# Mutating a minibinder against a Parabacteroides lipocalin-like protein

The target is a lipocalin/cytosolic fatty-acid binding domain-containing protein from Parabacteroides.

Target sequence: MNLKLTIFTYILLMNTSCIQRDIDKTTIKTIDIDKYMGKWFEIARIDHRFEHNLVGVTAQYTKLPNGKIQVINSGYWNDFSGDFKTAKGVAKITNASEPGKLKVSFFLWFYAEYNIMELDSKNYSYALIGSNTSEYLWILSRTPQLPEETIRLLLNKAEQRGYDISIVKRIKQKE

Starting binder sequence: MLDFFLGEDDEEYQRIIAKYVLAKINGEPLPDDDDYPEREMTDEVADLIFEMMDFYYENGAEAFKKKYLN

Modelled complex:
């Protein structure tokens, strides 16, 4: 990865990146964590440096004997003929009274919030995920395609929470 | 363990991160996430990790060690 940003460009980006929105990060009140495990397709995201240019993004969640969750995120660079990228991490529940609020690490002891803000409680077929700030948002699905009506419903919920849905990017998945 | 991260200057903090960035690149075992006090993954820490990885891939392991682990 090449980080050749000019000093002038970097200063301008720093000024714009200081603007964050207040958001409602409240999480679902109940979850069957065993049903949440398995494969999820990323349908939409607010784009960020960790996933920039990735398509076909998936997450695999697997319970570990120690009660933690193995996280394997995968994607393709630019298009499906591009380089296959993977990242391995670990997640855990922050406390039992907030079962929809996890934290995840991909490097050592550095954690970020993983907030399950909306979840299909019947079939566990879609989820709306947030992190520490308004700069992070994901729509996840058990299938590589999610009906447009459901995507719009989830985006409306994100907007009600304070997220800027005008910058949400739809992510290509294999059919 | 908390004192390890709080009582160190930027250079020591950078050196510790670089040690484990190099280990990660080389496929070597890393500490368990429970071995040290938890910290927030900030944009500053993430930028540092990416900068170190880019430097390694552009310049190689020996240059990396001279720059970050001397």
């Amino acid at each position: 990865m090449n980080l050749k940003l000019t000093i002038f460009t970097y200063i301008l980006l720093m000024n714009t990146s200081c603007i964050q929105r207040d958001i409602d990060k409240t999480t679902i009140k109940t979850i069957d964590i065993d049903k949440y495990m398995g494969k999820w397709f990323e349908i939409a995201r607010i784009d960020h440096r960790f996933e920039h240019n990735l398509v076909g993004v998936t997450a695999q969640y697997t319970k570990l004997p120690n009660g933690k969750i193995q996280v394997i995120n995968s994607g393709y660079w630019n298009d499906f003929s591009g380089d296959f990228k993977t990242a391995k991490g670990v997640a855990k529940i922050t406390n039992a009274s907030e079962p929809g609020k996890l934290k995840v690490s991909f490097f050592l002891w550095f954690y970020a919030e993983y907030n399950i803000m909306e979840l299909d409680s019947k079939n566990y077929s879609y989820a709306l995920i947030g992190s520490n700030t308004s700069e992070y948002l994901w729509i996840l699905s058990r299938t590589p395609q999610l009906p447009e009506e459901t995507i719009r419903l989830l985006l409306n919920k994100a907007e009600q929470r304070g997220y800027d849905i005008s910058i949400v990017k739809r992510i290509k998945q294999k059919e | 363990m908390l004192d390890f991260f709080l009582g160190e200057d930027d250079e020591e903090y950078q050196r510790i991160i670089a040690k484990y960035v190099l280990a990660k690149i080389n496929g070597e075992p890393l500490p368990d996430d429970d071995d040290y006090p938890e910290r927030e993954m900030t944009d500053e820490v993430a930028d540092l990790i990416f900068e170190m990885m880019d430097f390694y891939y552009e310049n190689g392991a020996e240059a990396f060690k001279k720059k970050y682990l001397n």

All structures and binding outcomes described here are computed, not measured.

## 1. Binder positions 5 and 37

Variant p.Phe5Tyr/p.Pro37Ile has lower predicted affinity than the starting binder, which remains the working design. Both are loop positions: Phe5 has no stable target contact, and Pro37 only grazes target Trp109. The variant cannot be placed reliably on the target. Losing proline may loosen the loop, but the contacts do not explain the result.

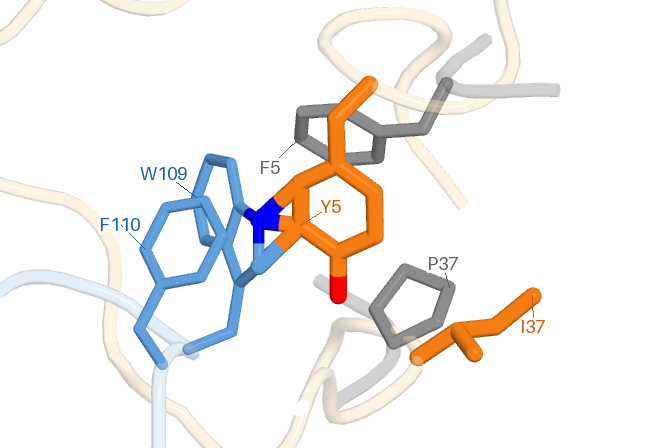
Mutations p.Phe5Tyr and p.Pro37Ile with target Trp109 and Phe110, showing old side chains in gray, new ones in orange and target residues in blue. Dashes in these pictures mark polar contacts in a single prediction; a bond that most other predictions lack is treated as absent in the text.

## 2. Binder positions 43 and 54

The pair p.Asp43Asn and p.Asp54Tyr is expected to leave binding about as it is, and is not kept. In helix 2, Asp43 forms a salt bridge with target Arg49 but lies near the like-charged target Glu135. Neutral Asn43 hydrogen-bonds to target Arg49 and Tyr136, perhaps trading lost attraction for relief from repulsion. Tyr54 reaches target Phe8 and Ile11, where Asp54 had no lasting contact, without net benefit.

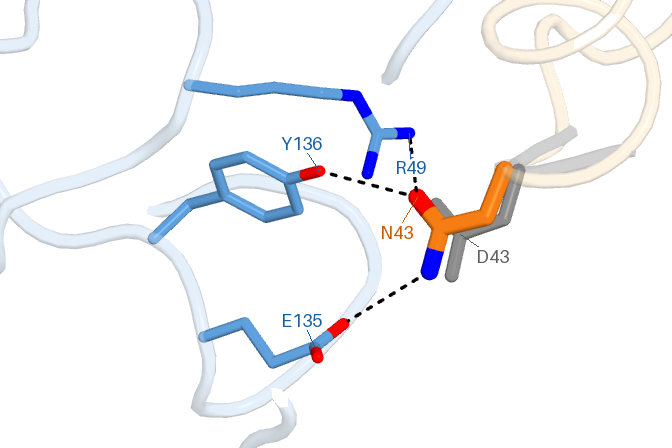
Mutation p.Asp43Asn with target Arg49, Glu135 and Tyr136, the old binder overlaid on the new pose.

## 3. Binder positions 39 and 43

In the p.Arg39Tyr/p.Asp43Arg variant, the modelled interaction is greatly weakened, and no dependable pose emerges. The binder's loop residue Arg39 pairs its backbone with target Trp109 and Tyr111 and rests against Trp109 and Phe110. Tyrosine may fit poorly there, while Arg43 could repel target Arg49, the former partner of Asp43. Either might be responsible.

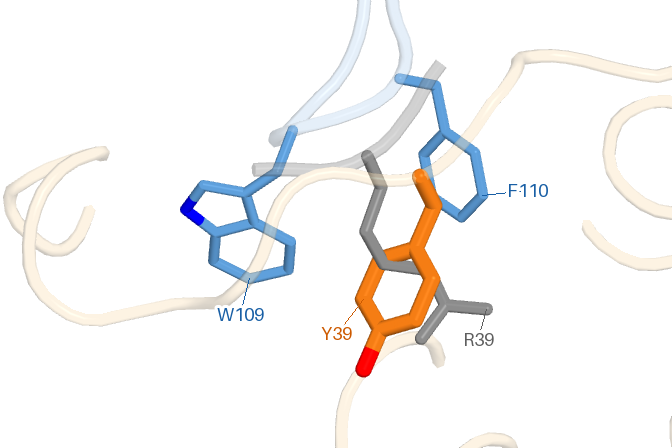
Mutation p.Arg39Tyr with target Trp109 and Phe110.

## 4. Binder positions 41, 50 and 54

Predicted binding with p.Met41Tyr, p.Phe50Ile and p.Asp54Phe worsens sharply, leaving the pose uncertain. Loop residue Met41 lies against target Phe110 and shares a backbone hydrogen bond with target Tyr111. The binder's Phe50, in helix 2, contacts target Arg49 and Phe50. A rigid ring could crowd position 41, and isoleucine offers less surface at 50. These seem likelier causes than Phe54, since design 2 tolerates a ring there.

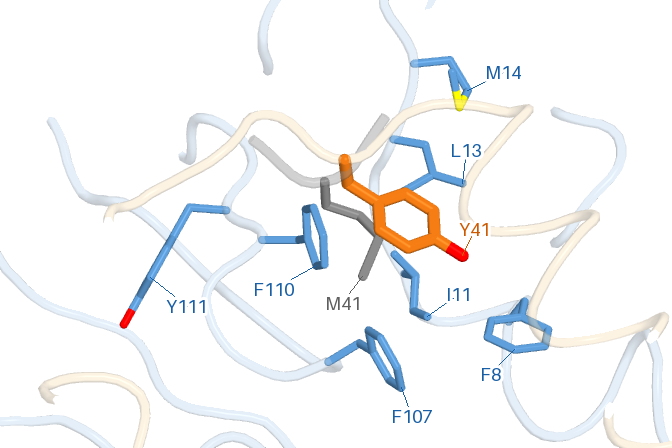
Mutation p.Met41Tyr with target residues including Phe107, Phe110 and Tyr111.

## 5. Binder positions 38 and 40

The next design carries p.Glu38Ala and p.Glu40Leu, and its computed affinity falls steeply, with no trustworthy pose. In the binder's loop, Glu38 forms salt bridges with target Lys92 and Lys103 and leans on target Tyr111. Alanine has neither the charge nor the reach for this. Glu40 merely brushes target Phe110, Tyr111 and Asn132, so the loss of Glu38 is the more plausible cause.

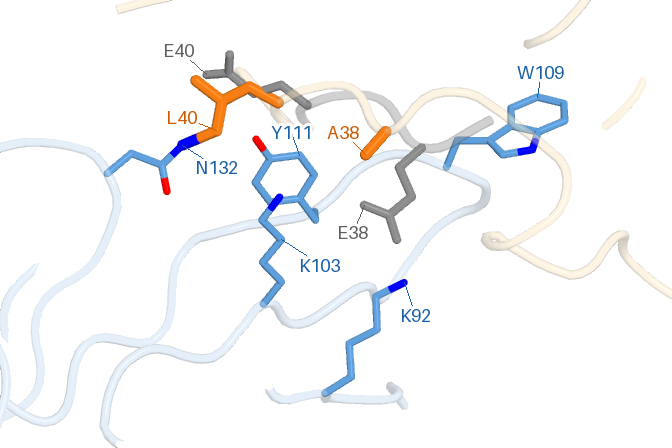
Mutations p.Glu38Ala and p.Glu40Leu with target Lys92, Lys103, Tyr111 and Asn132.

## 6. Binder positions 33, 49 and 54

Variant p.Asp33His/p.Ile49Arg/p.Asp54Asn has lower predicted affinity than the working design. Loop residue Asp33 bridges target Lys68 and Lys92, contacts Val90 and hydrogen-bonds to Tyr111. His33 keeps Val90 but gives up the salt bridges, hydrogen-bonding instead to target Ser105 and the Leu108 backbone. The binder's new Arg49 still meets target Phe107, and Asn54 stays unengaged.

The pose also shifts: target Phe107 loses binder Val21 and Lys24 and gains Ile17, Tyr20 and Val45, while Tyr20 leaves target Trp109. A charge beside Phe107 may disturb this hydrophobic cluster, though no mutation is isolated.

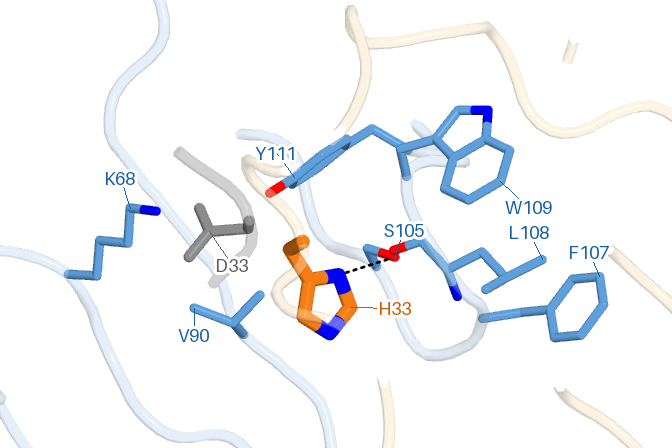
Mutation p.Asp33His with target Lys68, Val90, Ser105, Leu108 and Tyr111.

## 7. Binder positions 33, 38 and 39

Together, p.Asp33Leu, p.Glu38Val and p.Arg39Ile are expected to weaken binding severely, and the binder finds no reliable placement. The mutations remove two loop carboxylates that face the target's lysines. They also put a β-branched residue at 39, where the backbone pairs with the target. Lost charge pairing and altered loop shape could both contribute.

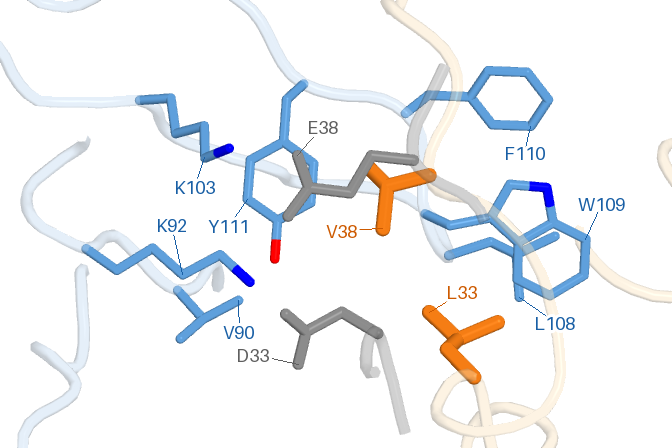
Mutations p.Asp33Leu and p.Glu38Val with target Val90, Lys92, Lys103 and Tyr111, the variant overlaid on the earlier design's pose.

## 8. Binder positions 38 and 45

In the p.Glu38Tyr/p.Val45Phe variant, the predicted interaction is much weaker and its geometry unresolved. Tyrosine cannot replace the salt bridges from Glu38 to target Lys92 and Lys103. Val45, in helix 2, already touches target Phe110, so phenylalanine may overfill that space.

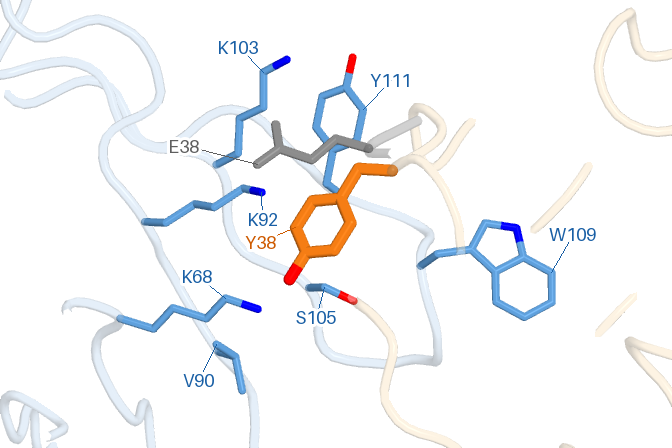
Mutation p.Glu38Tyr with target residues including Lys92, Lys103 and Tyr111.

## 9. Binder positions 34, 43 and 51

Modelled binding with p.Asp34Glu, p.Asp43Gln and p.Glu51Leu deteriorates greatly, and no pose is convincing. Loop residue Asp34 pairs with target Lys68 and Lys92, and glutamate keeps its charge but extends its reach. Gln43 removes the charge facing target Arg49, as the tolerated Asn43 does. Leu51 replaces a helix 2 residue with no stable contact. The contacts offer no clear reason for so large a loss.

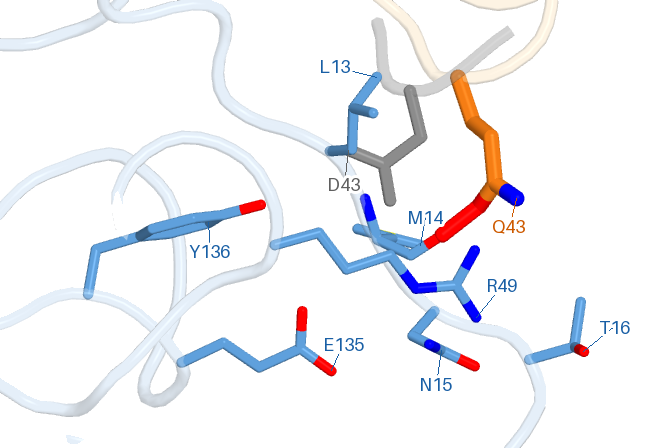
Mutation p.Asp43Gln with target residues including Arg49, Glu135 and Tyr136.

## 10. Binder positions 40 and 45

This design combines p.Glu40Pro with p.Val45Ile, and its computed affinity improves, making it the working design. Pro40, like the glutamate before it, only skims target Phe110 and Tyr111, but it may stiffen the loop between residues 39 and 41, whose backbones pair with the target. Ile45 keeps the contact with target Phe110 and adds one methylene, perhaps filling space too small for phenylalanine. Either could supply the gain, which comes although binder Phe50 loses touch with target Arg49.

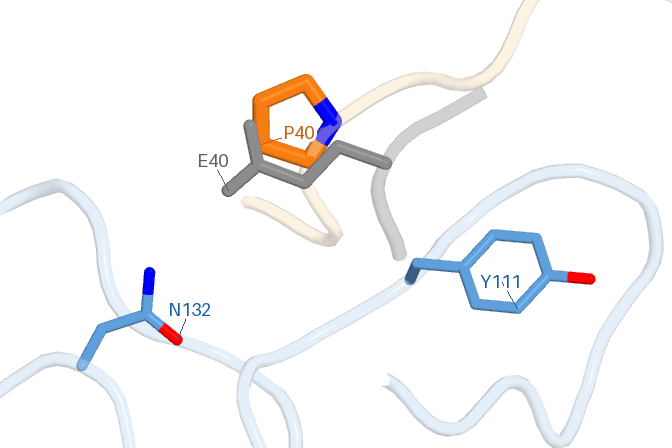
Mutation p.Glu40Pro with target Tyr111 and Asn132.

## 11. Binder positions 17 and 24

Variant p.Ile17Val/p.Lys24Pro has far lower predicted affinity than the working design and lacks a credible pose. Both positions are in helix 1, where Ile17 lightly touches target Phe107 and Phe110, and Lys24 lies against Phe107. Proline lacks the amide hydrogen that a helix needs, so distortion beside Phe107 is a reasonable suspect, although the smaller Val17 may also contribute.

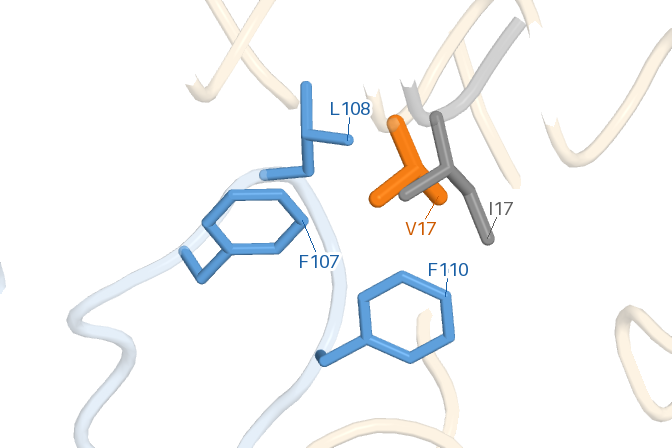
Mutation p.Ile17Val with target Phe107, Leu108 and Phe110.

## 12. Binder positions 8 and 33

The pair p.Glu8Leu and p.Asp33Pro is expected to improve binding, and both join the working design. Loop position 8 has no persistent target contact before or after. Pro33 gives up the aspartate's links to target Lys68, Val90, Lys92 and Tyr111, and settles against Leu108 and Trp109. Binder Phe5 also gains target Trp109, while binder Asp32 loses its salt bridge to Lys68.

The charge at 33 thus appears dispensable. Proline may shape the loop against a hydrophobic surface in a way that histidine and leucine do not, though each is tested alongside other mutations.

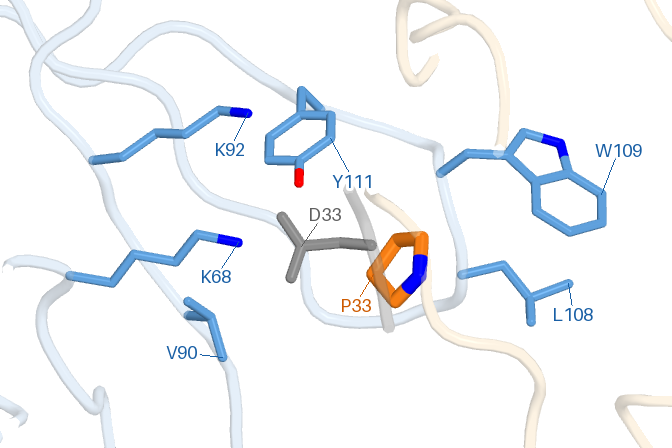
Mutation p.Asp33Pro with target Lys68, Lys92, Leu108, Trp109 and Tyr111.

## 13. Binder positions 38 and 41

In the p.Glu38Lys/p.Met41Val variant, the modelled interaction is greatly weakened. Lys38 still rests on target Tyr111, but both salt bridges vanish and its positive charge sits near target Lys92. Val41 preserves the backbone hydrogen bond and contacts target Phe110, Tyr111 and Ala112. Elsewhere, binder Tyr13 gains a hydrogen bond to target Trp109, while Pro33 loses that residue. Charge reversal is the likeliest cause, consistent with the other designs that replace Glu38.

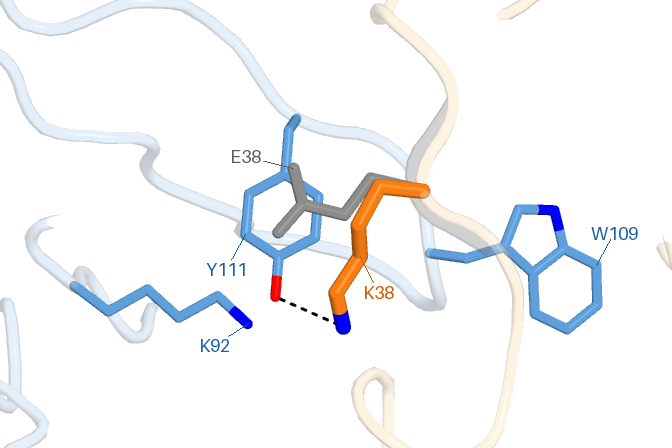
Mutation p.Glu38Lys with target Lys92, Trp109 and Tyr111, the old binder overlaid on the new pose.

## 14. Binder positions 43 and 47

Predicted binding with p.Asp43Glu and p.Asp47Trp roughly holds, and the working design stays unchanged. By now, Asp43 hydrogen-bonds to target Tyr136 near Glu135, while Asp47, also in helix 2, makes the salt bridge to target Arg49. In the variant, the longer Glu43 takes over that bridge, and Trp47 lies against target Arg49 and Phe50. The exchanges seem to balance.

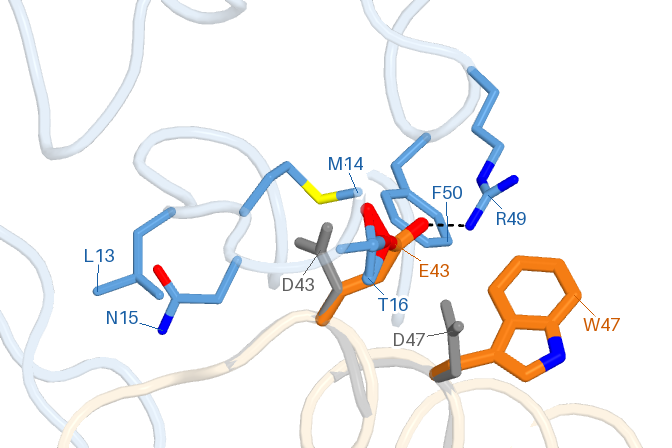
Mutations p.Asp43Glu and p.Asp47Trp with target residues including Arg49 and Phe50, the old binder overlaid on the new pose.

## 15. Binder positions 13, 39 and 51

The mutations are p.Tyr13Gln, p.Arg39His and p.Glu51Asp, and computed affinity improves, so all are carried forward. In helix 1, Gln13 gives up the tyrosine's contact with target Phe110, which binder Phe4 now touches. His39 retains the backbone pairing and the Phe110 contact, though it no longer packs against target Trp109.

Asp51 forms a salt bridge with target Arg49 that Glu51 did not, and binder Asp54 joins it, while binder Ala46 leaves target Phe50. The added charge pairing may explain the gain, but the mutations are not tested separately.

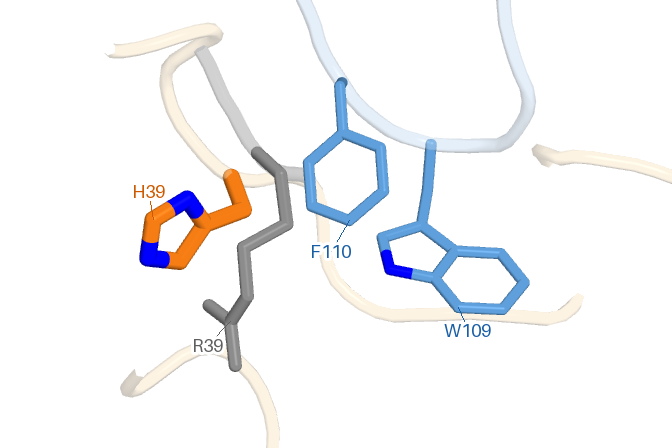
Mutation p.Arg39His with target Trp109 and Phe110.

## What the predictions favor

The best design overall is design 15, carrying p.Glu8Leu, p.Tyr13Gln, p.Asp33Pro, p.Arg39His, p.Glu40Pro, p.Val45Ile and p.Glu51Asp. It is predicted to bind far better than the starting binder, with a confidently modelled interface.

Final sequence: MLDFFLGLDDEEQQRIIAKYVLAKINGEPLPDPDDYPEHPMTDEIADLIFDMMDFYYENGAEAFKKKYLN

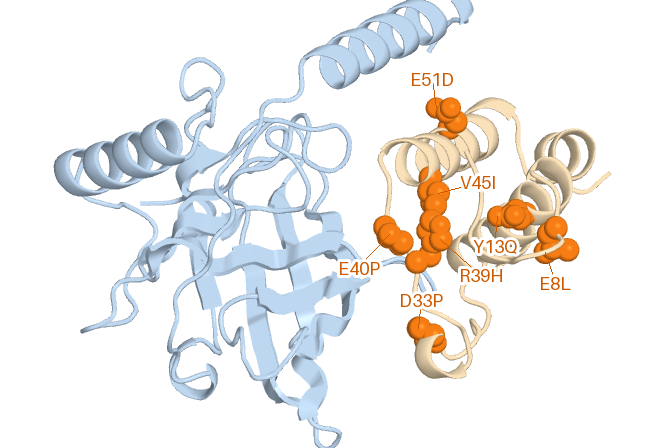
The final complex, with the target in pale blue, the binder in pale orange and side chains that differ from the start as orange spheres.

The predictions favor nonpolar surfaces around the target loop from Phe107 to Phe110. Binder Tyr20, Val21, Ile49 and the aliphatic part of Lys24 cover Phe107. Phe4, Phe5, Ile16, Tyr20, Pro31, Pro33 and Tyr36 surround Leu108 and Trp109, while Ile17, Met41 and Ile45 meet Phe110. The backbone of binder His39 pairs with target Trp109 and Tyr111, and that of Met41 with Tyr111, with proline favored between them.

They also favor acidic residues facing the target's positive charges: Glu38 for Lys92 and Lys103, Asp34 for Lys68, and Asp47, Asp51 and Asp54 for Arg49, beside the contact made by binder Phe50.

The clearest thing to avoid is replacing Glu38, since every design that does so fares far worse in prediction. Other suspects are proline within helix 1, arginine at binder position 43 or 49, tyrosine or isoleucine at 39, and large rings at 41 or 45. Each occurs only with other mutations, so these cautions remain inferences.